Recognition of a DUF503 domain-containing protein by a nanobody

Target, a DUF503 domain-containing protein from Chloroflexota: MPIGSALVELEIPASNSLKDKRRVVKSVIARLRHRYNLAVAEVDSLDEWHRATIMLVTVANSSGYAHGLLEKAVDDLASWRLDCVIAAYEIEIW

Starting nanobody (VHH): QVQLVESGGGLVQPGRSLRLSCAASGYTLKDSNTAWYRQAPGKQRELVASILRNGKTYYADSVKGRFTISRDNGKNTVYLQMNSLKPEDTAVYYCNVGLGRYWGQGTQVTVSS

Co-folded model of the target and the binder:
């Protein structure tokens, strides 16, 4: 049964503190969880003020559905007017 | 092993153009993420532009409309076309791949009258 993951690097150029970064990241995570059947967490770059690494995880009946869900979630994140920019992402299906 | 070689920097007058290149060996740029960052003296490194694995591009607000990122898969090279250059664009420009894992040594861009 397929498990899909997306590792997403965010830049947060307007952030001037760890608190500013956390507020943006919390907003991103909350919206992703609300709109999608995803587990979402910040998994790296935790002490950086301008950068966050988040991971999205889902399970589905098919690899195509899991992959499509993750690509859609990344596309939506890119379209939202949150104070962040996607610098890179990778998707894996297990 | 991965090598990234940036080139195309130089000293130019305001309003002129430069094209930066990031040539990769040991790493395939097709269907991968590549980003250009810059760092001016005394400042933090900042994201300038990126081209994602799905081909979508992003630009910092300070360069939108002036800079264009592109990828030539046949040459395994990513470009940054920089038009209407301003003194504020003066920095060392770096390309980066592998989710931040691999960096080039950088190329200097100086915009001065």
């Amino acid at each position: 049964m397929p498990i899909g993951s997306a590792l997403v690097e965010l830049e947060i150029p307007a952030s001037n503190s760890l608190k500013d970064k956390r507020r943006v990241v919390k907003s991103v995570i909350a919206r992703l969880r609300h709109r999608y059947n995803l587990a979402v967490a910040e998994v790296d770059s935790l002490d950086e003020w301008h950068r966050a690494t988040i991971m999205l995880v889902t399970v589905a009946n098919s690899s195509g559905y899991a992959h499509g869900l993750l690509e859609k979630a990344v596309d939506d994140l890119a379209s939202w007017r949150l104070d962040c920019v996607i610098a890179a992402y990778e998707i894996e299906i297990w | 092993q991965v090598q990234l070689v940036e080139s195309g920097g130089g000293l130019v007058q305001p309003g002129r153009s430069l094209r930066l290149s990031c040539a990769a060996s040991g790493y395939t740029l097709k269907d991968s993420n590549t980003a250009w960052y810059r760092q001016a003296p005394g400042k933090q490194r900042e994201l300038v532009a990126s081209i994602l694995r799905n081909g979508k591009t992003y630009y910092a607000d300070s360069v939108k409309g002036r800079f264009t990122i592109s990828r030539d898969n046949g040459k395994n090279t990513v470009y940054l076309q920089m038009n209407s250059l301003k003194p504020e664009d003066t920095a060392v420009y770096y390309c980066n791949v592998g989710l931040g894992r691999y960096w080039g040594q950088g190329t200097q861009v100086t915009v001065s009258s």

The site centred on the target's strand from Val85 to Ile91, where hydrophobic side chains and the small Ala87 and Ala88 lay alongside Tyr89 and the acidic Glu90. It also took in the target's strand residues Leu7, Glu9 and Glu11, loop residue His50, and helical residues Glu71 and Asp75. Residues are numbered sequentially along each chain, without an antibody numbering scheme.

All structures and binding effects described here were predicted by computation, and none was measured in a laboratory. Each candidate carried one nanobody mutation and was compared with its parent, the best design up to that point.

1. With Lys56Gly, the modelled interface deteriorated. Lys56, in CDR2, had formed a salt bridge with target Asp75, and the candidate could not be placed reliably on the target. Glycine offers neither charge nor reach, so loss of the ion pair was a plausible cause, although added backbone flexibility may have contributed.

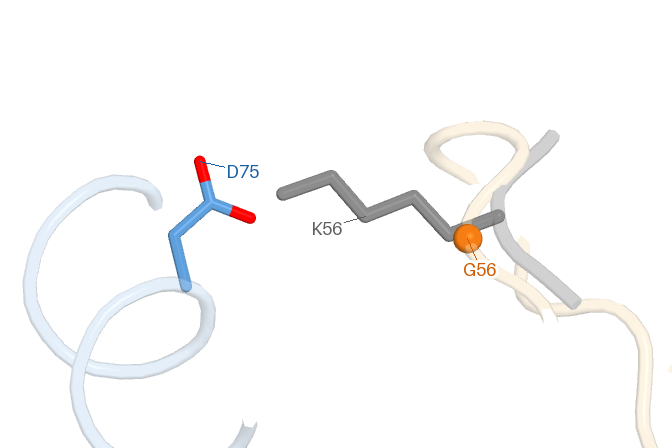
Lys56Gly and target Asp75, with the old side chain in gray, the new residue in orange and the target in blue. The close-ups each come from a single predicted structure, whose polar contacts are dashed; a bond that most other predictions lack is treated as absent in the text.

2. Asn33Tyr caused the modelled interface to deteriorate. In CDR1, Asn33 had rested against target Ala88 and formed hydrogen bonds to target Glu90 and the backbone of Tyr89. No dependable arrangement emerged for the candidate, suggesting that a bulky ring could not replace a compact amide so near the strand.

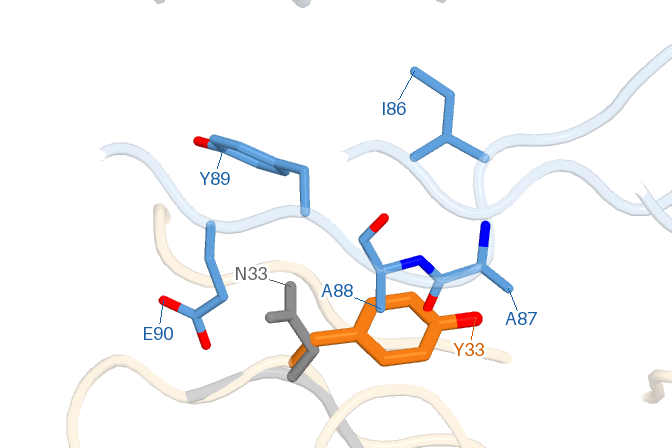
Asn33Tyr, laid onto the parent's pose, beside target Ile86 to Glu90.

3. Leu52Asn gave a poorer modelled interface. This CDR2 leucine had lain against target Ile86 and Tyr89, whereas the position of the asparagine variant was uncertain. The two side chains are similar in size, so the likely penalty lay in putting a polar amide against nonpolar surface.

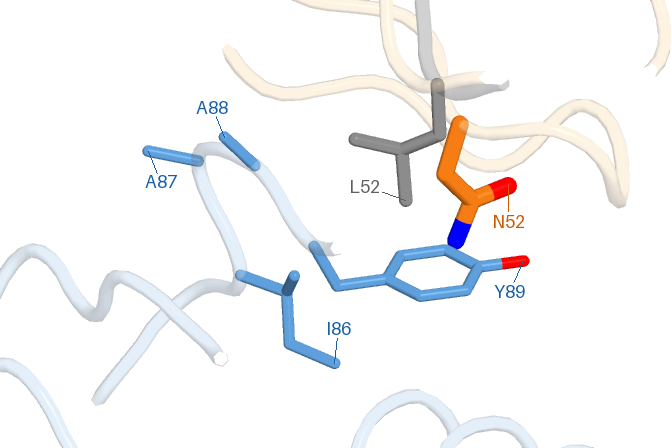
Leu52Asn with target Ile86 to Tyr89.

4. After Arg53Ser, the modelled interface deteriorated. Arg53 of CDR2 had contacted target Tyr89 and Glu90, pairing its charge with the latter. Serine is too short and neutral to reproduce that arrangement, which may explain why no trustworthy pose was found. The starting design remained the parent.

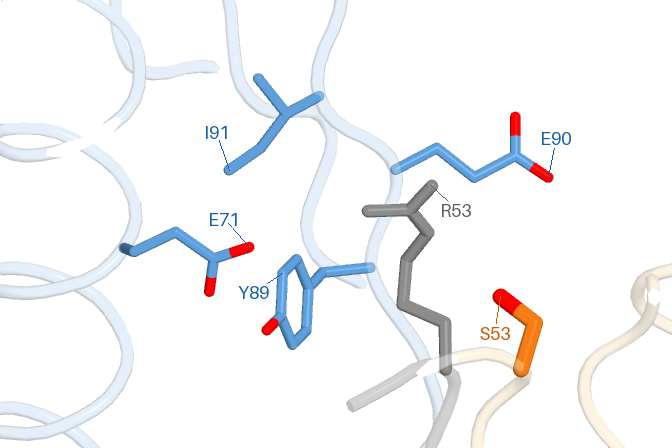
Arg53Ser with target Glu71, Tyr89, Glu90 and Ile91.

5. With Tyr58Pro, the modelled interface improved greatly. The CDR2 tyrosine had touched target Ala78 and Val85, and proline kept only the Val85 contact. Elsewhere, nanobody Ser50 gained a hydrogen bond to the backbone of target Ala87, while nanobody Asn33 lost its bond to target Glu90. The small, rigid ring may have let CDR2 settle more favorably against the strand. This candidate became the parent.

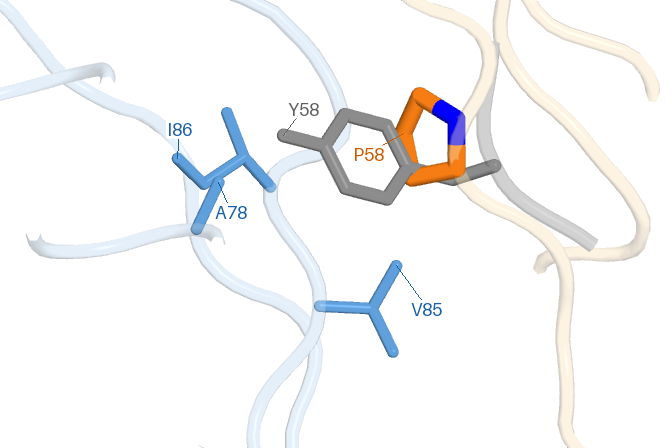
Tyr58Pro with target Ala78, Val85 and Ile86.

6. Leu99Met improved the modelled interface and was carried forward. In the parent, this CDR3 leucine had met target Glu9, Ala88 and Glu90. Methionine kept those neighbors and also reached target Leu7 and Tyr89, probably because its longer, unbranched chain could follow the surface across both strands.

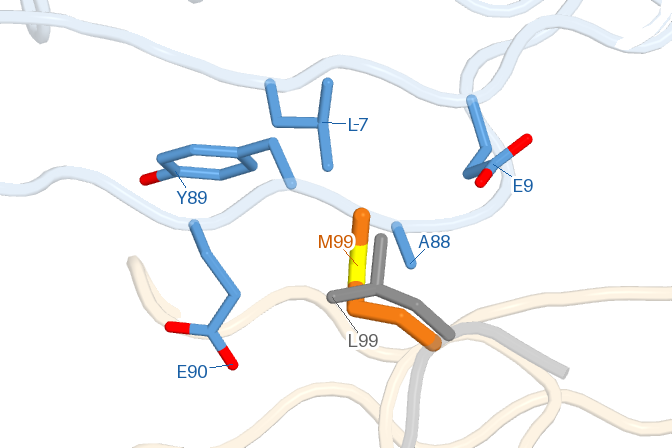
Leu99Met with target Leu7, Glu9 and Ala88 to Glu90.

7. Ala35Val brought an improvement in the modelled interface. The CDR1 alanine had only grazed target Ala87, whereas valine packed against it. A small target side chain can leave room for a larger partner, and the added methyl groups apparently filled that room. The parent now carried Ala35Val/Tyr58Pro/Leu99Met.

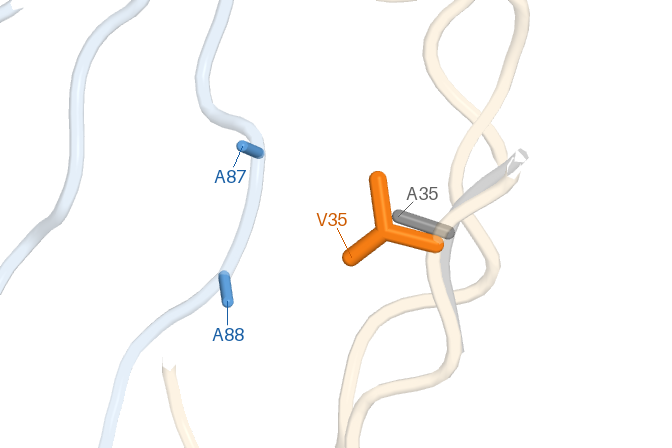
Ala35Val with target Ala87 and Ala88.

8. Leu52Phe made the modelled interface deteriorate sharply. Phenylalanine kept leucine's contacts with target Ile86, Ala88 and Tyr89 and added Ala87. However, nanobody Arg53 and Asn54 both stopped packing against target Tyr89, and the salt bridge from Arg53 to target Glu90 was lost. The larger ring seemed to gain its own contact by displacing its neighbors.

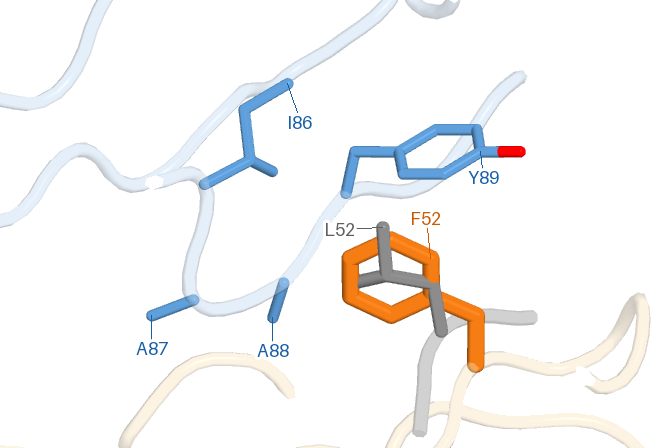
Leu52Phe with target Ile86 to Tyr89.

9. Ser50Arg produced a large deterioration in the modelled interface. Ser50, in CDR2, had sat against target Ala87 and hydrogen-bonded to its backbone. The candidate had no reliable docking geometry, and so close an approach to the strand probably left no space for a long, charged side chain.

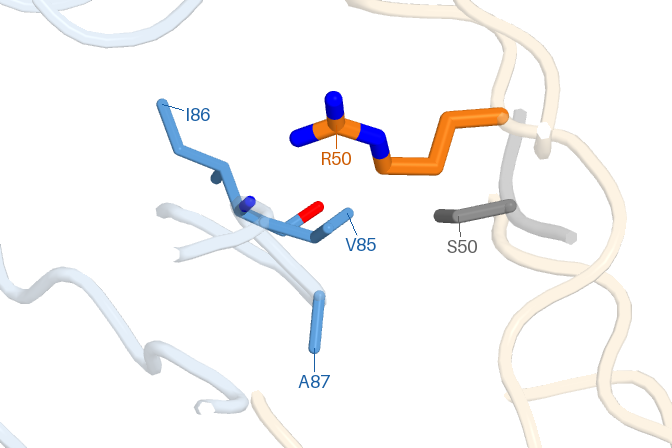
Ser50Arg with target Val85, Ile86 and Ala87.

10. With Asn54Tyr, the modelled interface deteriorated markedly. Asn54 of CDR2 had both packed against and hydrogen-bonded to target Tyr89. The new ring lay against target His67 and Glu71 instead, which appeared to be poor compensation for leaving the strand.

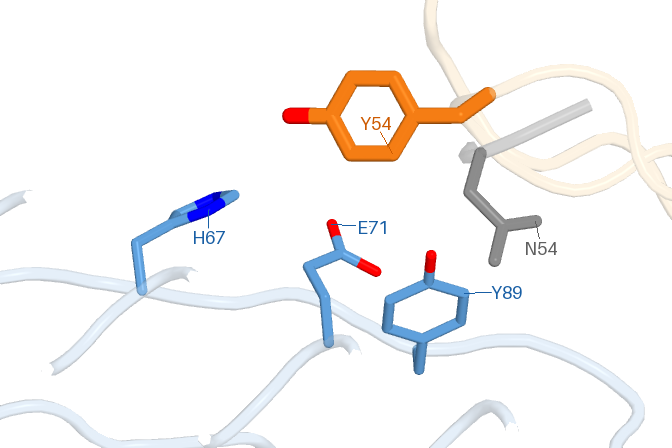
Asn54Tyr with target His67, Glu71 and Tyr89.

11. Asn33Val left the modelled interface far worse. The parent's asparagine had touched target Ala88 and bonded to the backbone of target Tyr89, while the candidate could not be positioned with confidence. Valine is of similar size but has no side-chain hydrogen-bonding group, which pointed to a need for polarity here.

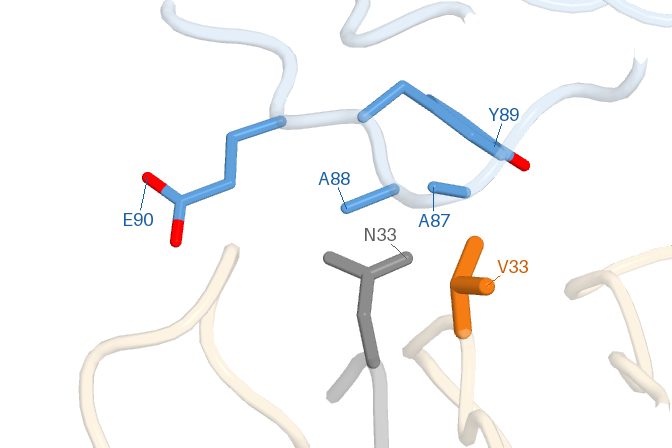
Asn33Val with target Ala87 to Glu90.

12. After Tyr59Lys, the modelled interface was essentially unchanged, and the parent was retained. Both side chains at this CDR2 position only brushed target Val85. A location at the margin of the site would account for tolerance of so different a residue.

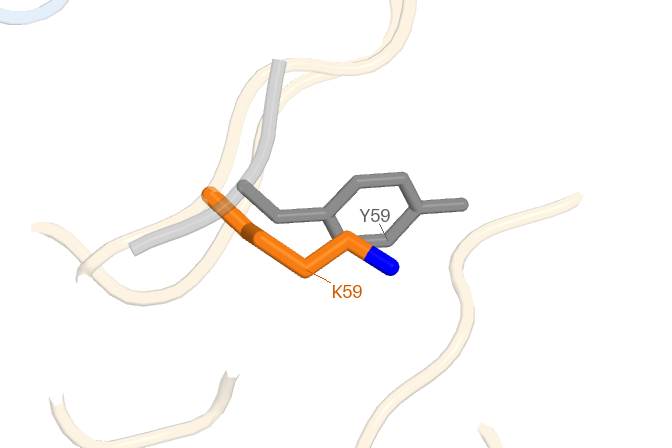
Tyr59Lys, with no target residue near enough to be drawn.

13. Asn33Met caused the modelled interface to deteriorate severely. The amide that had met target Ala88 and the Tyr89 backbone was gone, and no credible pose resulted. Even a flexible side chain did not substitute, strengthening the inference that a short hydrogen-bonding group mattered.

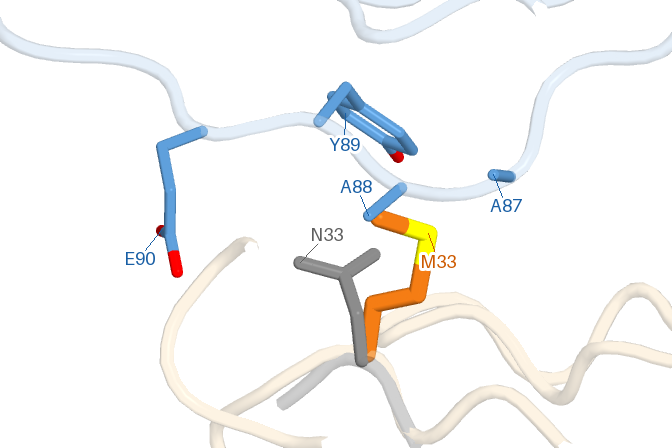
Asn33Met, laid onto the parent's pose, beside target Ala87 to Glu90.

14. With Pro58Asn, the modelled interface deteriorated. Asparagine preserved the contact with target Val85 and added a hydrogen bond to the backbone of target Ile86. Meanwhile, the bond from nanobody Ser50 moved from the backbone of target Ala87 to that of Ile86. Both tyrosine and asparagine at position 58 thus lacked the Ala87 bond, suggesting that proline supported a better alignment with the strand.

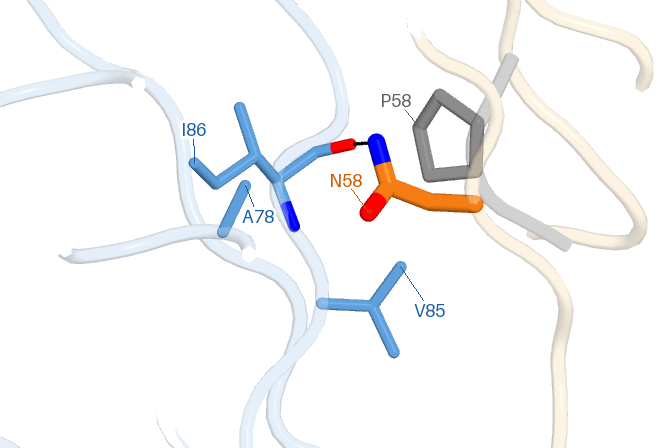
Pro58Asn with target Ala78, Val85 and Ile86.

15. Asn54Leu led to a steep deterioration of the modelled interface. Leucine contacted target Glu71 in place of Tyr89, and nanobody Leu52 lost touch with target Ala88. Although roughly asparagine's shape, leucine cannot supply its side-chain hydrogen bond, which may have held this part of the loop in place.

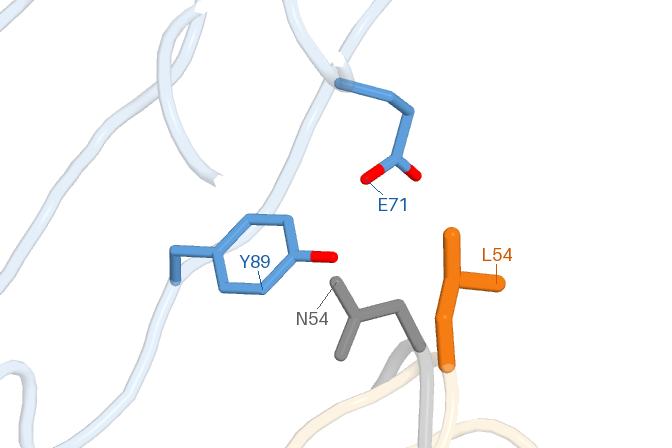
Asn54Leu with target Glu71 and Tyr89.

16. Following Asn54Trp, the modelled interface deteriorated greatly. Where asparagine had fitted against target Tyr89, the tryptophan variant yielded no dependable placement. Its contacts could therefore not explain the result, but excess bulk was a reasonable inference.

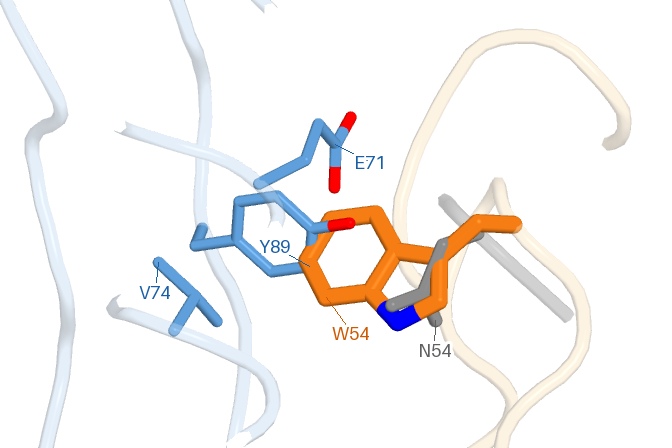
Asn54Trp, laid onto the parent's pose, with target Glu71, Val74 and Tyr89.

17. Arg53Ser, now tested in the triply mutated parent, again made the modelled interface deteriorate. Serine stayed against target Tyr89 and hydrogen-bonded to its backbone, and nanobody Asn54 gained a backbone hydrogen bond to the same residue. These additions apparently did not repay the lost salt bridge to target Glu90.

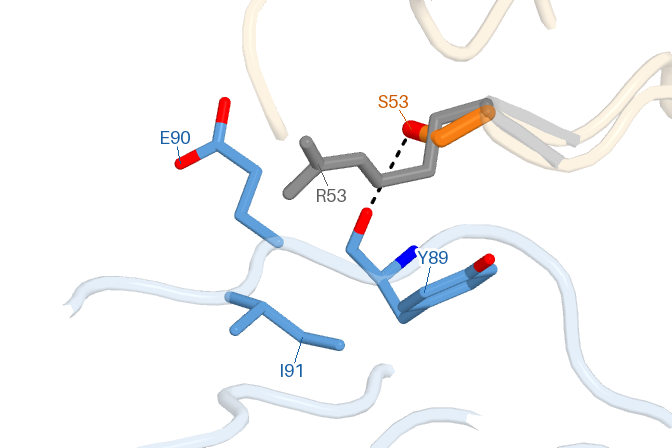
Arg53Ser with target Tyr89, Glu90 and Ile91.

18. With Asn54Gly, the modelled interface deteriorated. Glycine bonded to target Tyr89 through its own backbone but lost asparagine's packing. The setback was smaller than with tyrosine, leucine or tryptophan, perhaps because glycine kept a link to that residue without adding bulk.

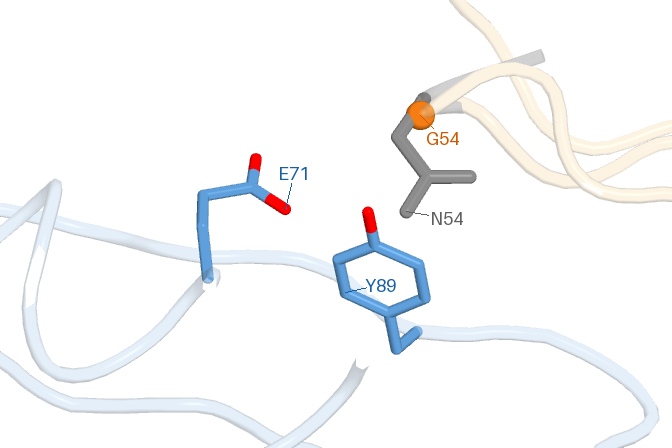
Asn54Gly with target Glu71 and Tyr89.

19. Arg53Leu resulted in a much poorer modelled interface. Arginine had engaged target Tyr89 and Glu90, whereas leucine lay against target Ser79 and made a backbone hydrogen bond to target Arg81. Nanobody Pro58 also left target Val85. Replacing the charge with a hydrophobic group seemed to have shifted the nanobody's whole pose.

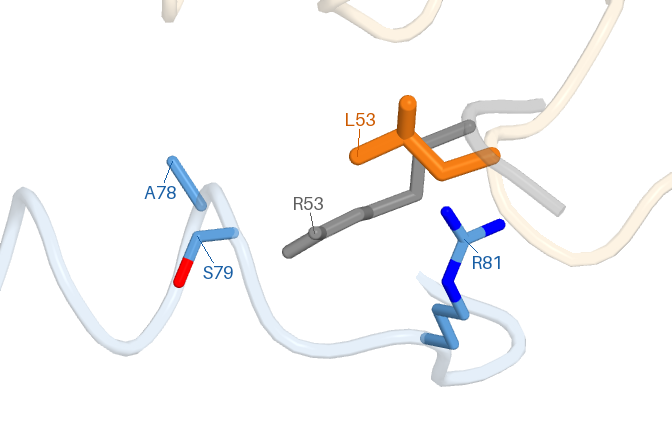
Arg53Leu, with the parent laid onto the new pose, near target Ala78, Ser79 and Arg81.

The best design was Ala35Val/Tyr58Pro/Leu99Met, whose modelled interface was confidently placed and greatly improved over the start.

Its sequence was: QVQLVESGGGLVQPGRSLRLSCAASGYTLKDSNTVWYRQAPGKQRELVASILRNGKTPYADSVKGRFTISRDNGKNTVYLQMNSLKPEDTAVYYCNVGMGRYWGQGTQVTVSS

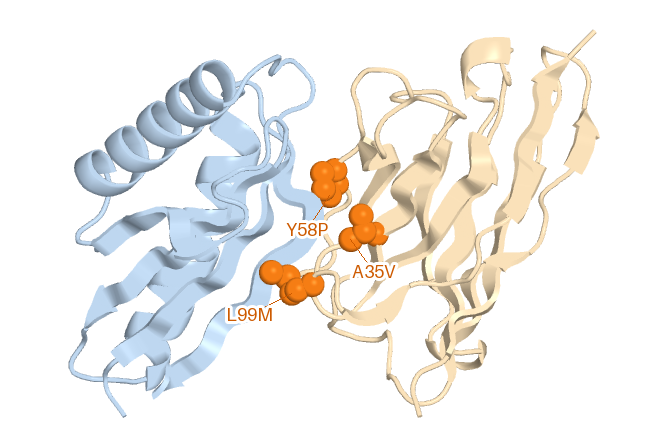
The whole final complex, with the target pale blue, the nanobody pale orange and side chains that differ from the start as orange spheres.

The predictions favored a binder that followed the target's strand from Val85 to Glu90 closely. On the nanobody, short polar residues suited the hydrogen-bonding positions: Asn33 for the backbone of target Tyr89, Ser50 for the backbone of target Ala87, and Asn54 for target Tyr89. Positive residues were preferred at nanobody positions 53 and 56, opposite target Glu90 and Asp75 respectively.

Nonpolar side chains were favored where their size matched the surface: nanobody Val35 against target Ala87, Pro58 against target Val85, Leu52 across target Ile86, Ala88 and Tyr89, and Met99 spanning the two strands. In the framework, Gln44 bonded to target His50, Leu47 rested on target Glu11 and Val85, and Arg45 lay near the like-charged target Arg51, but these positions went untested.

The predictions argued against bulky or hydrophobic replacements for the nanobody's short polar residues, against removing either salt bridge, and against a polar or aromatic residue at position 52. New contacts were not favored when they came at the expense of the interactions already holding the binder along the strand.